# Side-chain replacements in a minibinder for a Brevibacterium DUF1795 protein

An arginine on one of the target's loops offers a binder both a positive charge to pair with and a long aliphatic stem to lean against. Beside it lies a strand surface of mixed nonpolar and polar side chains. The target is a DUF1795 domain-containing protein from Brevibacterium, possibly a single domain of it, and the binder is a helical miniprotein of 63 residues. All structures and effects described here are predictions from modelling, and none has been checked by experiment.

Target sequence: MPDLGDECPISVEFAVDPRWTDAGGVSGYQVYANGEERLVSVNCYAWGGDDPESVTDDAMNVILTDPGSRVVTEKAGEIPGGVYWTVQGELGASSVRSIGGMESVFYGAVAGLRDEGRLYRVSVEMAAKKDDAEAAAVYALMLPTVRFAGEPVTPPPGLK

Starting binder sequence: MSLIQELFDFFKSLVREFPGFRSFLVDQLEEPFRSLEKELKDDPEAVRELREKMDEFRREFRR

The two are predicted to dock like this:
């Protein structure tokens, strides 16, 4: 379970594969790495939008929208306190979230949640090169284990 | 702004250790900046200062 410090009141839980090791963190941010090309990022910070949907709308409009990128499968839904988006996608080599300037895979869970009236963005994001089938398989196993504020999110259908 | 500077310094250290994460982390850094701009929208001087800081961060991540 990542430790996101006192500035994040939302718990973020997922089963991190032990081959991904702690690469450090600051308040609201924790990163795990497996070698130099397999990234897992955990984030939690106050969001300045008006409602929980502003969080997931931002994610949907930014993360997999570059040329060469696409959503393979996704799920959006509600959880206590807000909304979430889970996704499996492909990133073009020139995508702003690509790994090493190469075609990449992306597995992610993003939620907008209120805690005591304050809106937060929380996420678990996982990326690796597209030809890294081992990393992709691990990410597909890790994504369904994500919980925000103790609540599970539904993984995208047909997740592989 | 010291929390933003701490985040920036952390991401710089990550990119130095893991150069292949550069694009991902730089783009991810934009998210809290967009959020903070929304919170400061009624203070144009604060928004200008924030944008100047973000431009500085972008320049430091260029080759």

The binder meets the target with its first two helices and the loop between them. Each design is built on, and compared with, the best design so far.

## S35L/K38N

S35L/K38N, in the binder's second helix, is predicted to destabilize the complex greatly. S35 hydrogen bonds to the backbone of target A46 and G48, whereas leucine only rests against target Y45 and W47. K38 lies against target G48, and asparagine finds no lasting partner. Exposed loop backbone probably prefers a polar neighbor, though either replacement could be responsible. The starting design is retained.

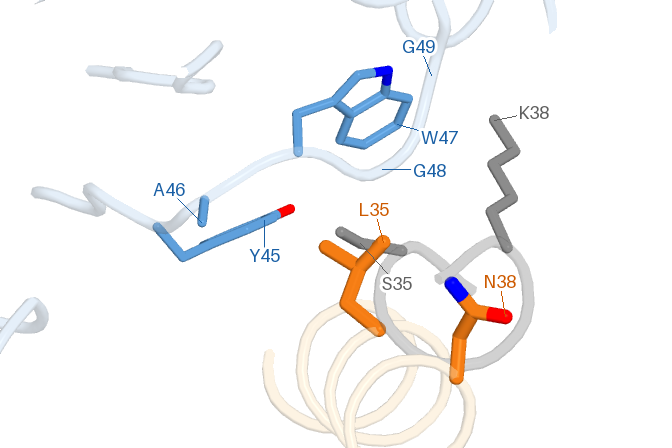
S35L/K38N near target Y45, A46, W47, G48 and G49, with old side chains in gray, new ones in orange and target residues in blue. Here and below, any dashes link polar atoms that lie close in one sampled model; some don't hold up in repeat predictions, and the text doesn't count them.

## E31D/L36Q

With E31D/L36Q, predicted affinity rises. The shorter acid at binder position 31 keeps the salt bridges to target R97 and R121, but gives up a hydrogen bond to target Y45 and comes near the like charge of target D58. Position 36 has no steady contact as either leucine or glutamine. These contacts do not account for the gain. Both replacements are carried forward.

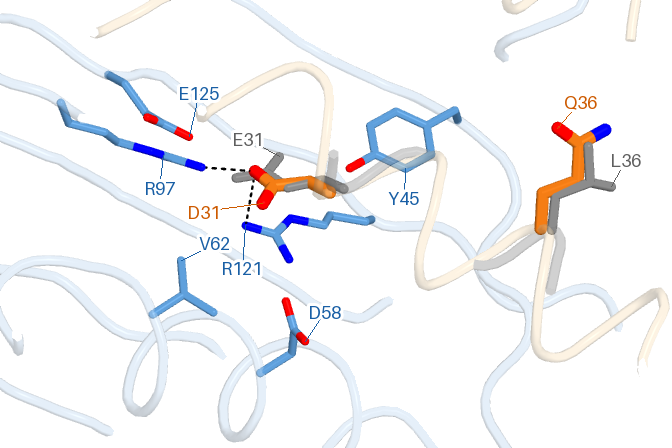
E31D/L36Q with target Y45, D58, V62, R97, R121 and E125.

## D27A/R34W

D27A/R34W is predicted to destabilize the complex. Alanine at binder position 27 still touches target V96 and R97 but cannot form the salt bridge to R97. Binder R34 pairs with target D58, while tryptophan makes no persistent contact. Losing charge pairs is a plausible cause, with each replacement's share unknown. Neither is kept.

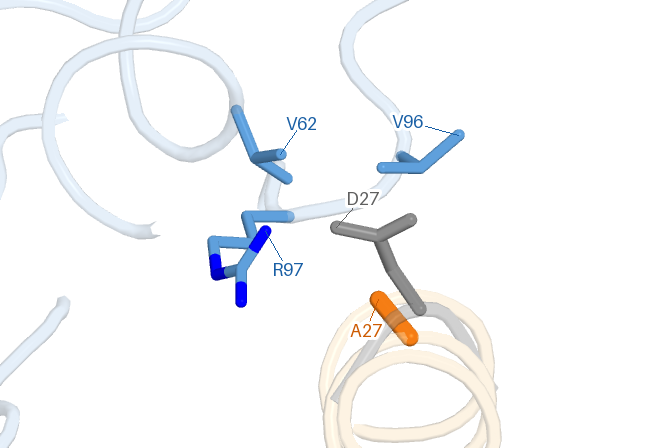
D27A beside target V62, V96 and R97.

## E17D/F21H

Predicted affinity falls sharply with E17D/F21H. Binder F21, early in the second helix, spreads across target A33, E36, E37, R38 and L39. Histidine hydrogen bonds to the backbone of target E36 and E37 and reaches I99, but leaves A33 and R38. Position 17 goes from no steady contact to grazing target E36. The likely lesson is that new hydrogen bonds do not repay the loss of a broad nonpolar ring. The pair is dropped.

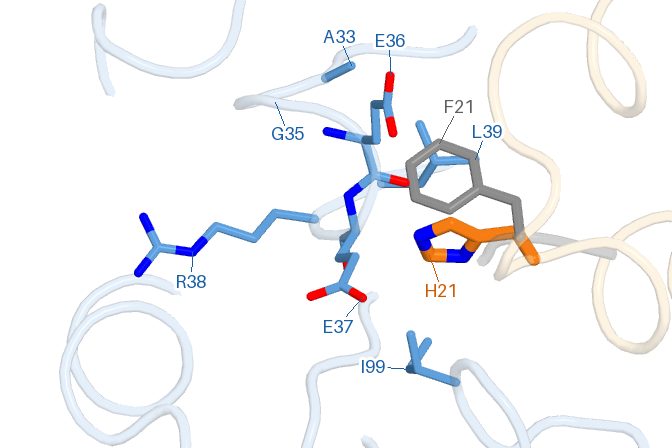
F21H among target A33, G35, E36, E37, R38, L39 and I99.

## L14Y/R34T

L14Y/R34T is predicted to destabilize the complex severely. Beforehand, binder L14 in the first helix fits against target A23 and V31, and binder R34 pairs with target D58. Afterward, the binder cannot be placed reliably, so there are no new contacts to read. Tyrosine may be too bulky for that patch, and threonine cannot supply the charge pair. Both are discarded.

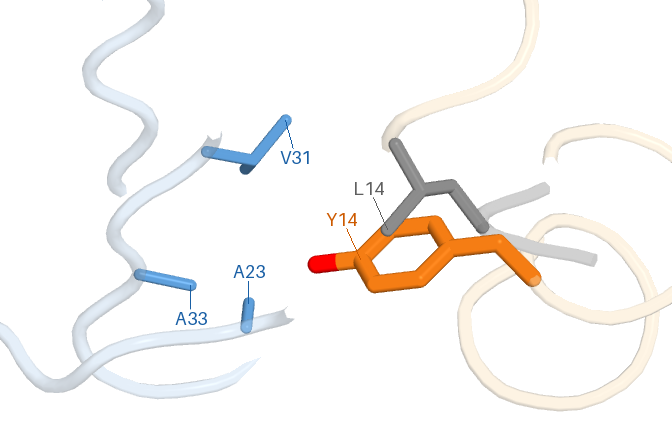
L14Y with target A23, V31 and A33.

## R34N/S35A

For R34N/S35A, predicted affinity falls steeply. Asparagine loses the salt bridge to target D58. Alanine loses serine's hydrogen bond to the target G48 backbone and its contact with W47, only brushing A46. Binder D31 also parts from target R121, suggesting that these neighboring polar contacts support one another. The best design so far is unchanged.

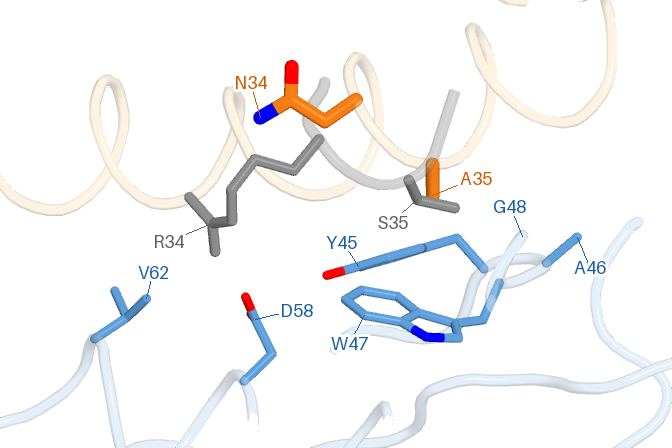
R34N/S35A near target Y45, A46, W47, G48, D58 and V62.

## E17A/F18D

E17A/F18D is predicted to destabilize the complex strongly. Binder F18, in the loop between the helices, covers target A23, A33 and G35, while E17 has no steady partner. With the replacements, no dependable binding arrangement emerges. Putting a carboxylate on a nonpolar patch close to acidic target E36 is the likelier cause. Neither replacement goes forward.

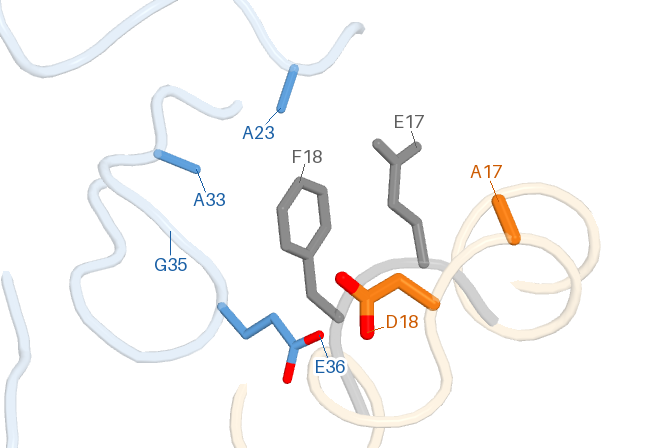
E17A/F18D with target A23, A33, G35 and E36.

## L3Q/L7F

L3Q/L7F brings a large fall in predicted affinity. Binder position 3 only skims target E7 in either form. At position 7, leucine contacts target Y29, whereas phenylalanine contacts V26. Farther along, binder F10 and L14 lose target V31, and L14 also loses A23, so the larger ring may be shifting the first helix. The pair is set aside.

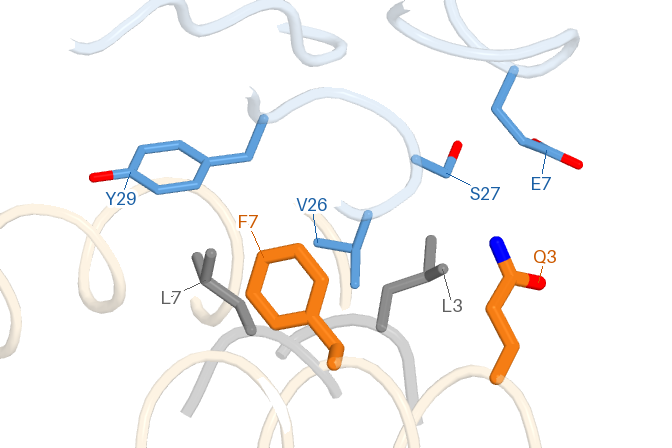
L3Q/L7F beside target E7, V26, S27 and Y29.

## D27S/P32R

D27S/P32R is predicted to stabilize the complex. Serine stays against target V96 and R97 without the salt bridge, so that charge pair appears dispensable here. Arginine preserves proline's contact with target Y45 and adds hydrogen bonds to target N43 and the G28 backbone. Its reach may explain the gain, and removing a proline may also ease the second helix. This becomes the best design so far.

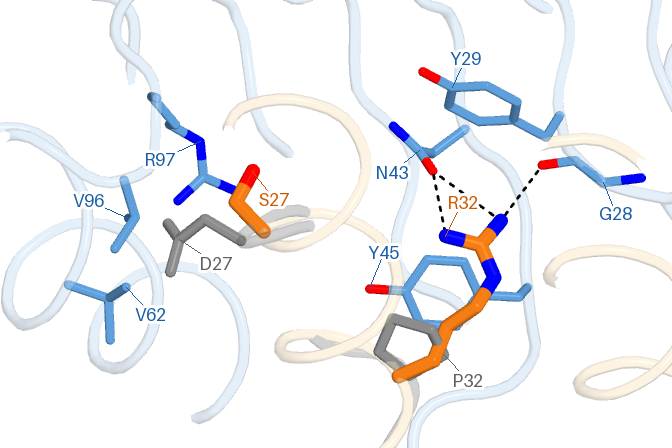
D27S/P32R with target G28, Y29, N43, Y45, V62, V96 and R97.

## E17Q/R32H

Predicted affinity falls with E17Q/R32H. Histidine at binder position 32 contacts and hydrogen bonds with target Y29 and Y45, but loses arginine's bonds to G28 and N43. Glutamine at 17 gives up only a faint contact with target E36. The shorter reach at 32 is the more plausible cause. E17 and R32 stay.

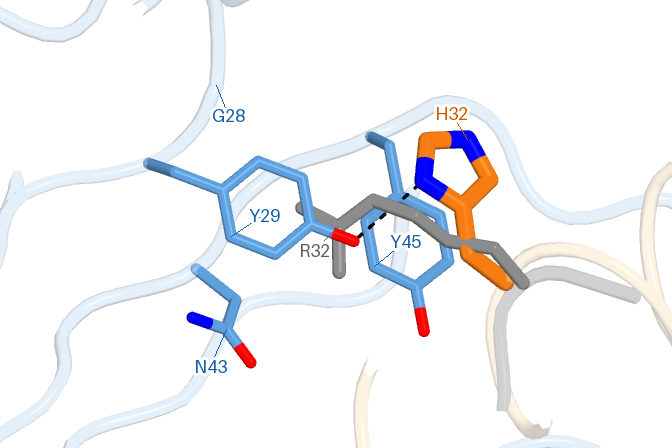
R32H near target G28, Y29, N43 and Y45.

## G20A/S23N

G20A/S23N leaves predicted affinity essentially unchanged. Alanine preserves the main-chain hydrogen bond between binder position 20 and target G100, which needs no particular side chain. Binder S23 bonds to the backbone of target V96 and S98, while asparagine bonds only to S98. This edge of the interface seems tolerant, but the replacements are not adopted.

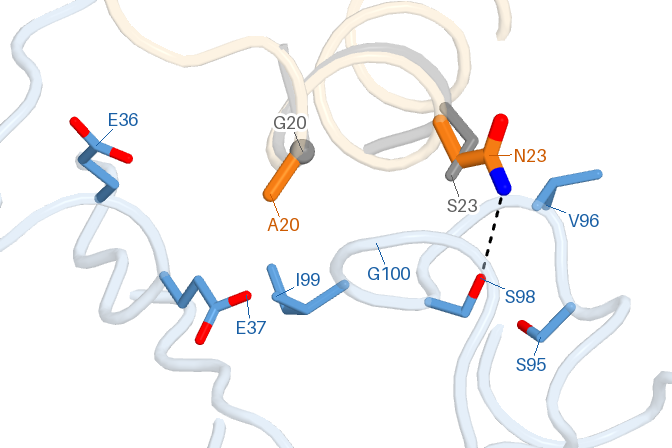
G20A/S23N with target E36, E37, S95, V96, S98, I99 and G100.

## L3F/F24L

L3F/F24L is predicted to destabilize the complex by a wide margin. Binder F24 reaches target L39, R97, F106 and A127. Leucine keeps L39 and R97 but falls short of the other two, probably leaving the pocket underfilled. Phenylalanine at position 3 settles against target E7 and S27, while binder L7 and L14 lose contacts, so the first helix may contribute too. Both are dropped.

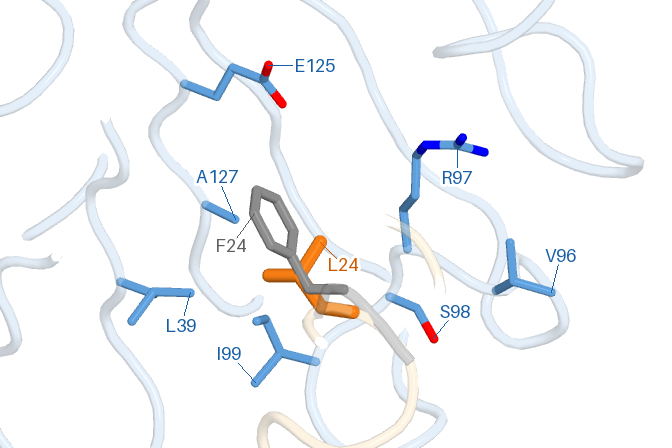
F24L among target L39, V96, R97, S98, I99, E125 and A127.

## S23D/E39V

Predicted affinity rises with S23D/E39V. Aspartate trades serine's backbone hydrogen bonds for light contact along target S95 to S98. Binder E39 only grazes target G48, whereas valine sits against A46 and W47. That nonpolar contact is a reasonable source of the gain, and binder F24 also picks up target I99. Both replacements join the best design so far.

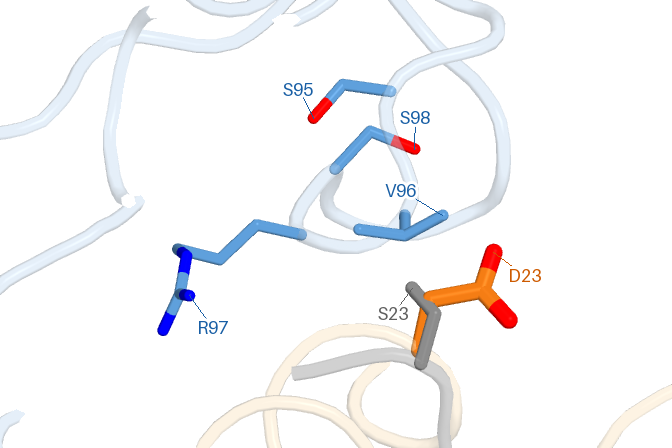
S23D beside target S95, V96, R97 and S98.

## L7F/S35D

L7F/S35D is predicted to destabilize the complex. Phenylalanine firms up a marginal contact with target V26. Aspartate keeps serine's contacts with target W47 and the G48 backbone and adds a hydrogen bond to the G49 backbone. The contacts therefore do not explain the loss, although partly burying a charge could be costly. L7 and S35 remain.

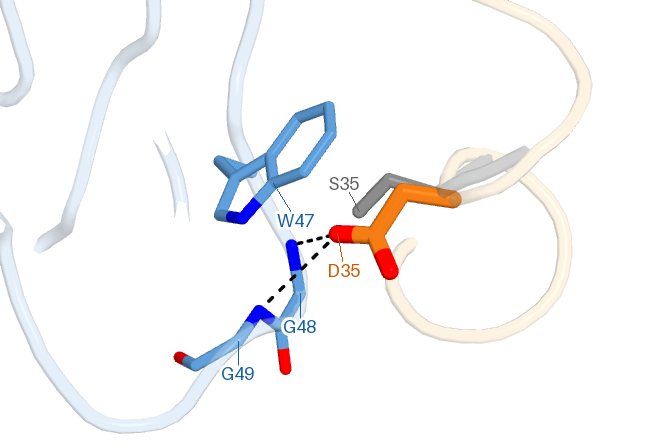
S35D with target W47, G48 and G49.

## D23Y/R32M

With D23Y/R32M, predicted affinity falls. Tyrosine, like aspartate, only skims the target loop around R97. Methionine still lies against target Y45 but cannot make the hydrogen bond that binder R32 now donates to the target S27 backbone. Binder D31 also loses its salt bridge to target R121. Length alone seems insufficient at position 32, and the pair is not kept.

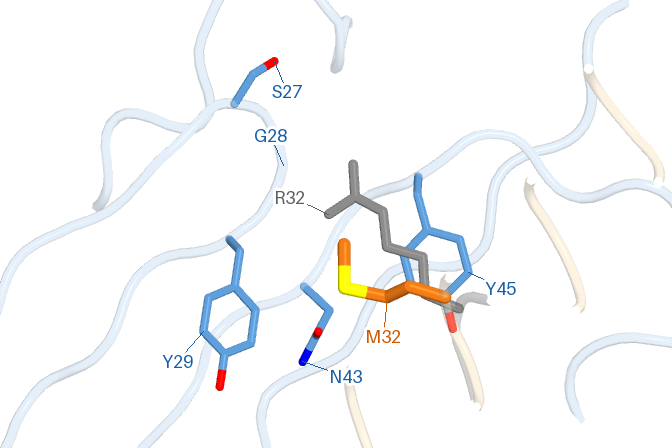
R32M near target S27, G28, Y29, N43 and Y45.

## F24T/R32Q

F24T/R32Q is predicted to destabilize the complex markedly. Threonine hydrogen bonds to the target backbone from V96 to S98, but abandons the ring's contacts with I99, F106, E125 and A127. Glutamine keeps target Y45 and loses the bond to the S27 backbone. As with leucine, a smaller residue at 24 probably leaves the pocket partly empty. Neither replacement is carried forward.

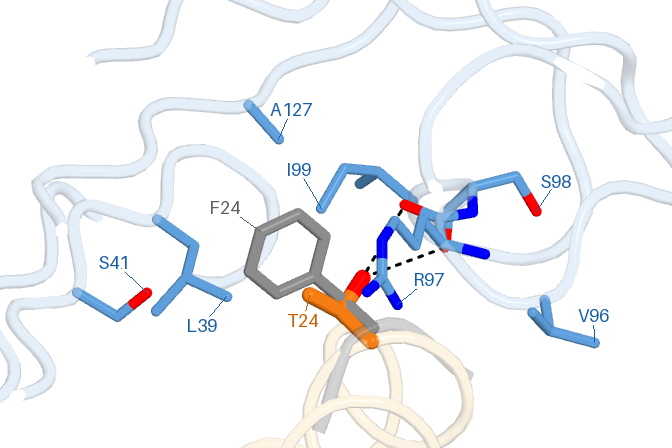
F24T among target L39, S41, V96, R97, S98, I99 and A127.

## The resulting binder

The best design overall carries S23D/D27S/E31D/P32R/L36Q/E39V. Its predicted affinity is far higher than the starting binder's, and its interface is modelled with confidence.

Final binder sequence: MSLIQELFDFFKSLVREFPGFRDFLVSQLEDRFRSQEKVLKDDPEAVRELREKMDEFRREFRR

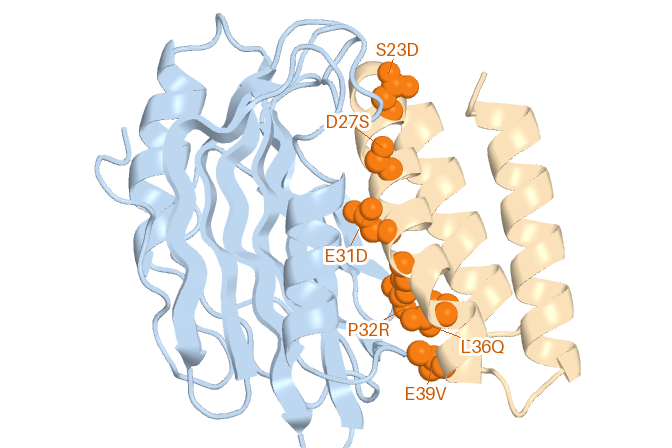
The whole final complex, with the target in pale blue, the binder in pale orange and side chains that differ from the start as orange spheres.

## What the predictions favor

Because replacements came in pairs, preferences at single positions are inferences. The predictions favor a nonpolar core: binder F24 in the pocket around target L39, I99, F106 and A127, F21 and F18 around target A33, and L14 against target V31. Binder F10 and F11, never varied, cover the target surface from G24 to Y29.

Along the second helix, they favor D31 between target R97 and R121, and R34 opposite target D58. Position 32 suits an arginine that lies against target Y45 and reaches the backbone of the S27–G28 loop. Position 35 suits a small, neutral hydrogen-bond donor next to target G48, and 39 a compact nonpolar side chain against target A46 and W47. Positions 20 and 23 appear more forgiving, and 27 needs no charge.

The predictions argue against smaller or polar side chains at binder positions 18, 21 and 24, aromatic bulk at 7 and 14, and removal of either arginine at 32 and 34. They also caution against giving up nonpolar coverage for extra hydrogen bonds.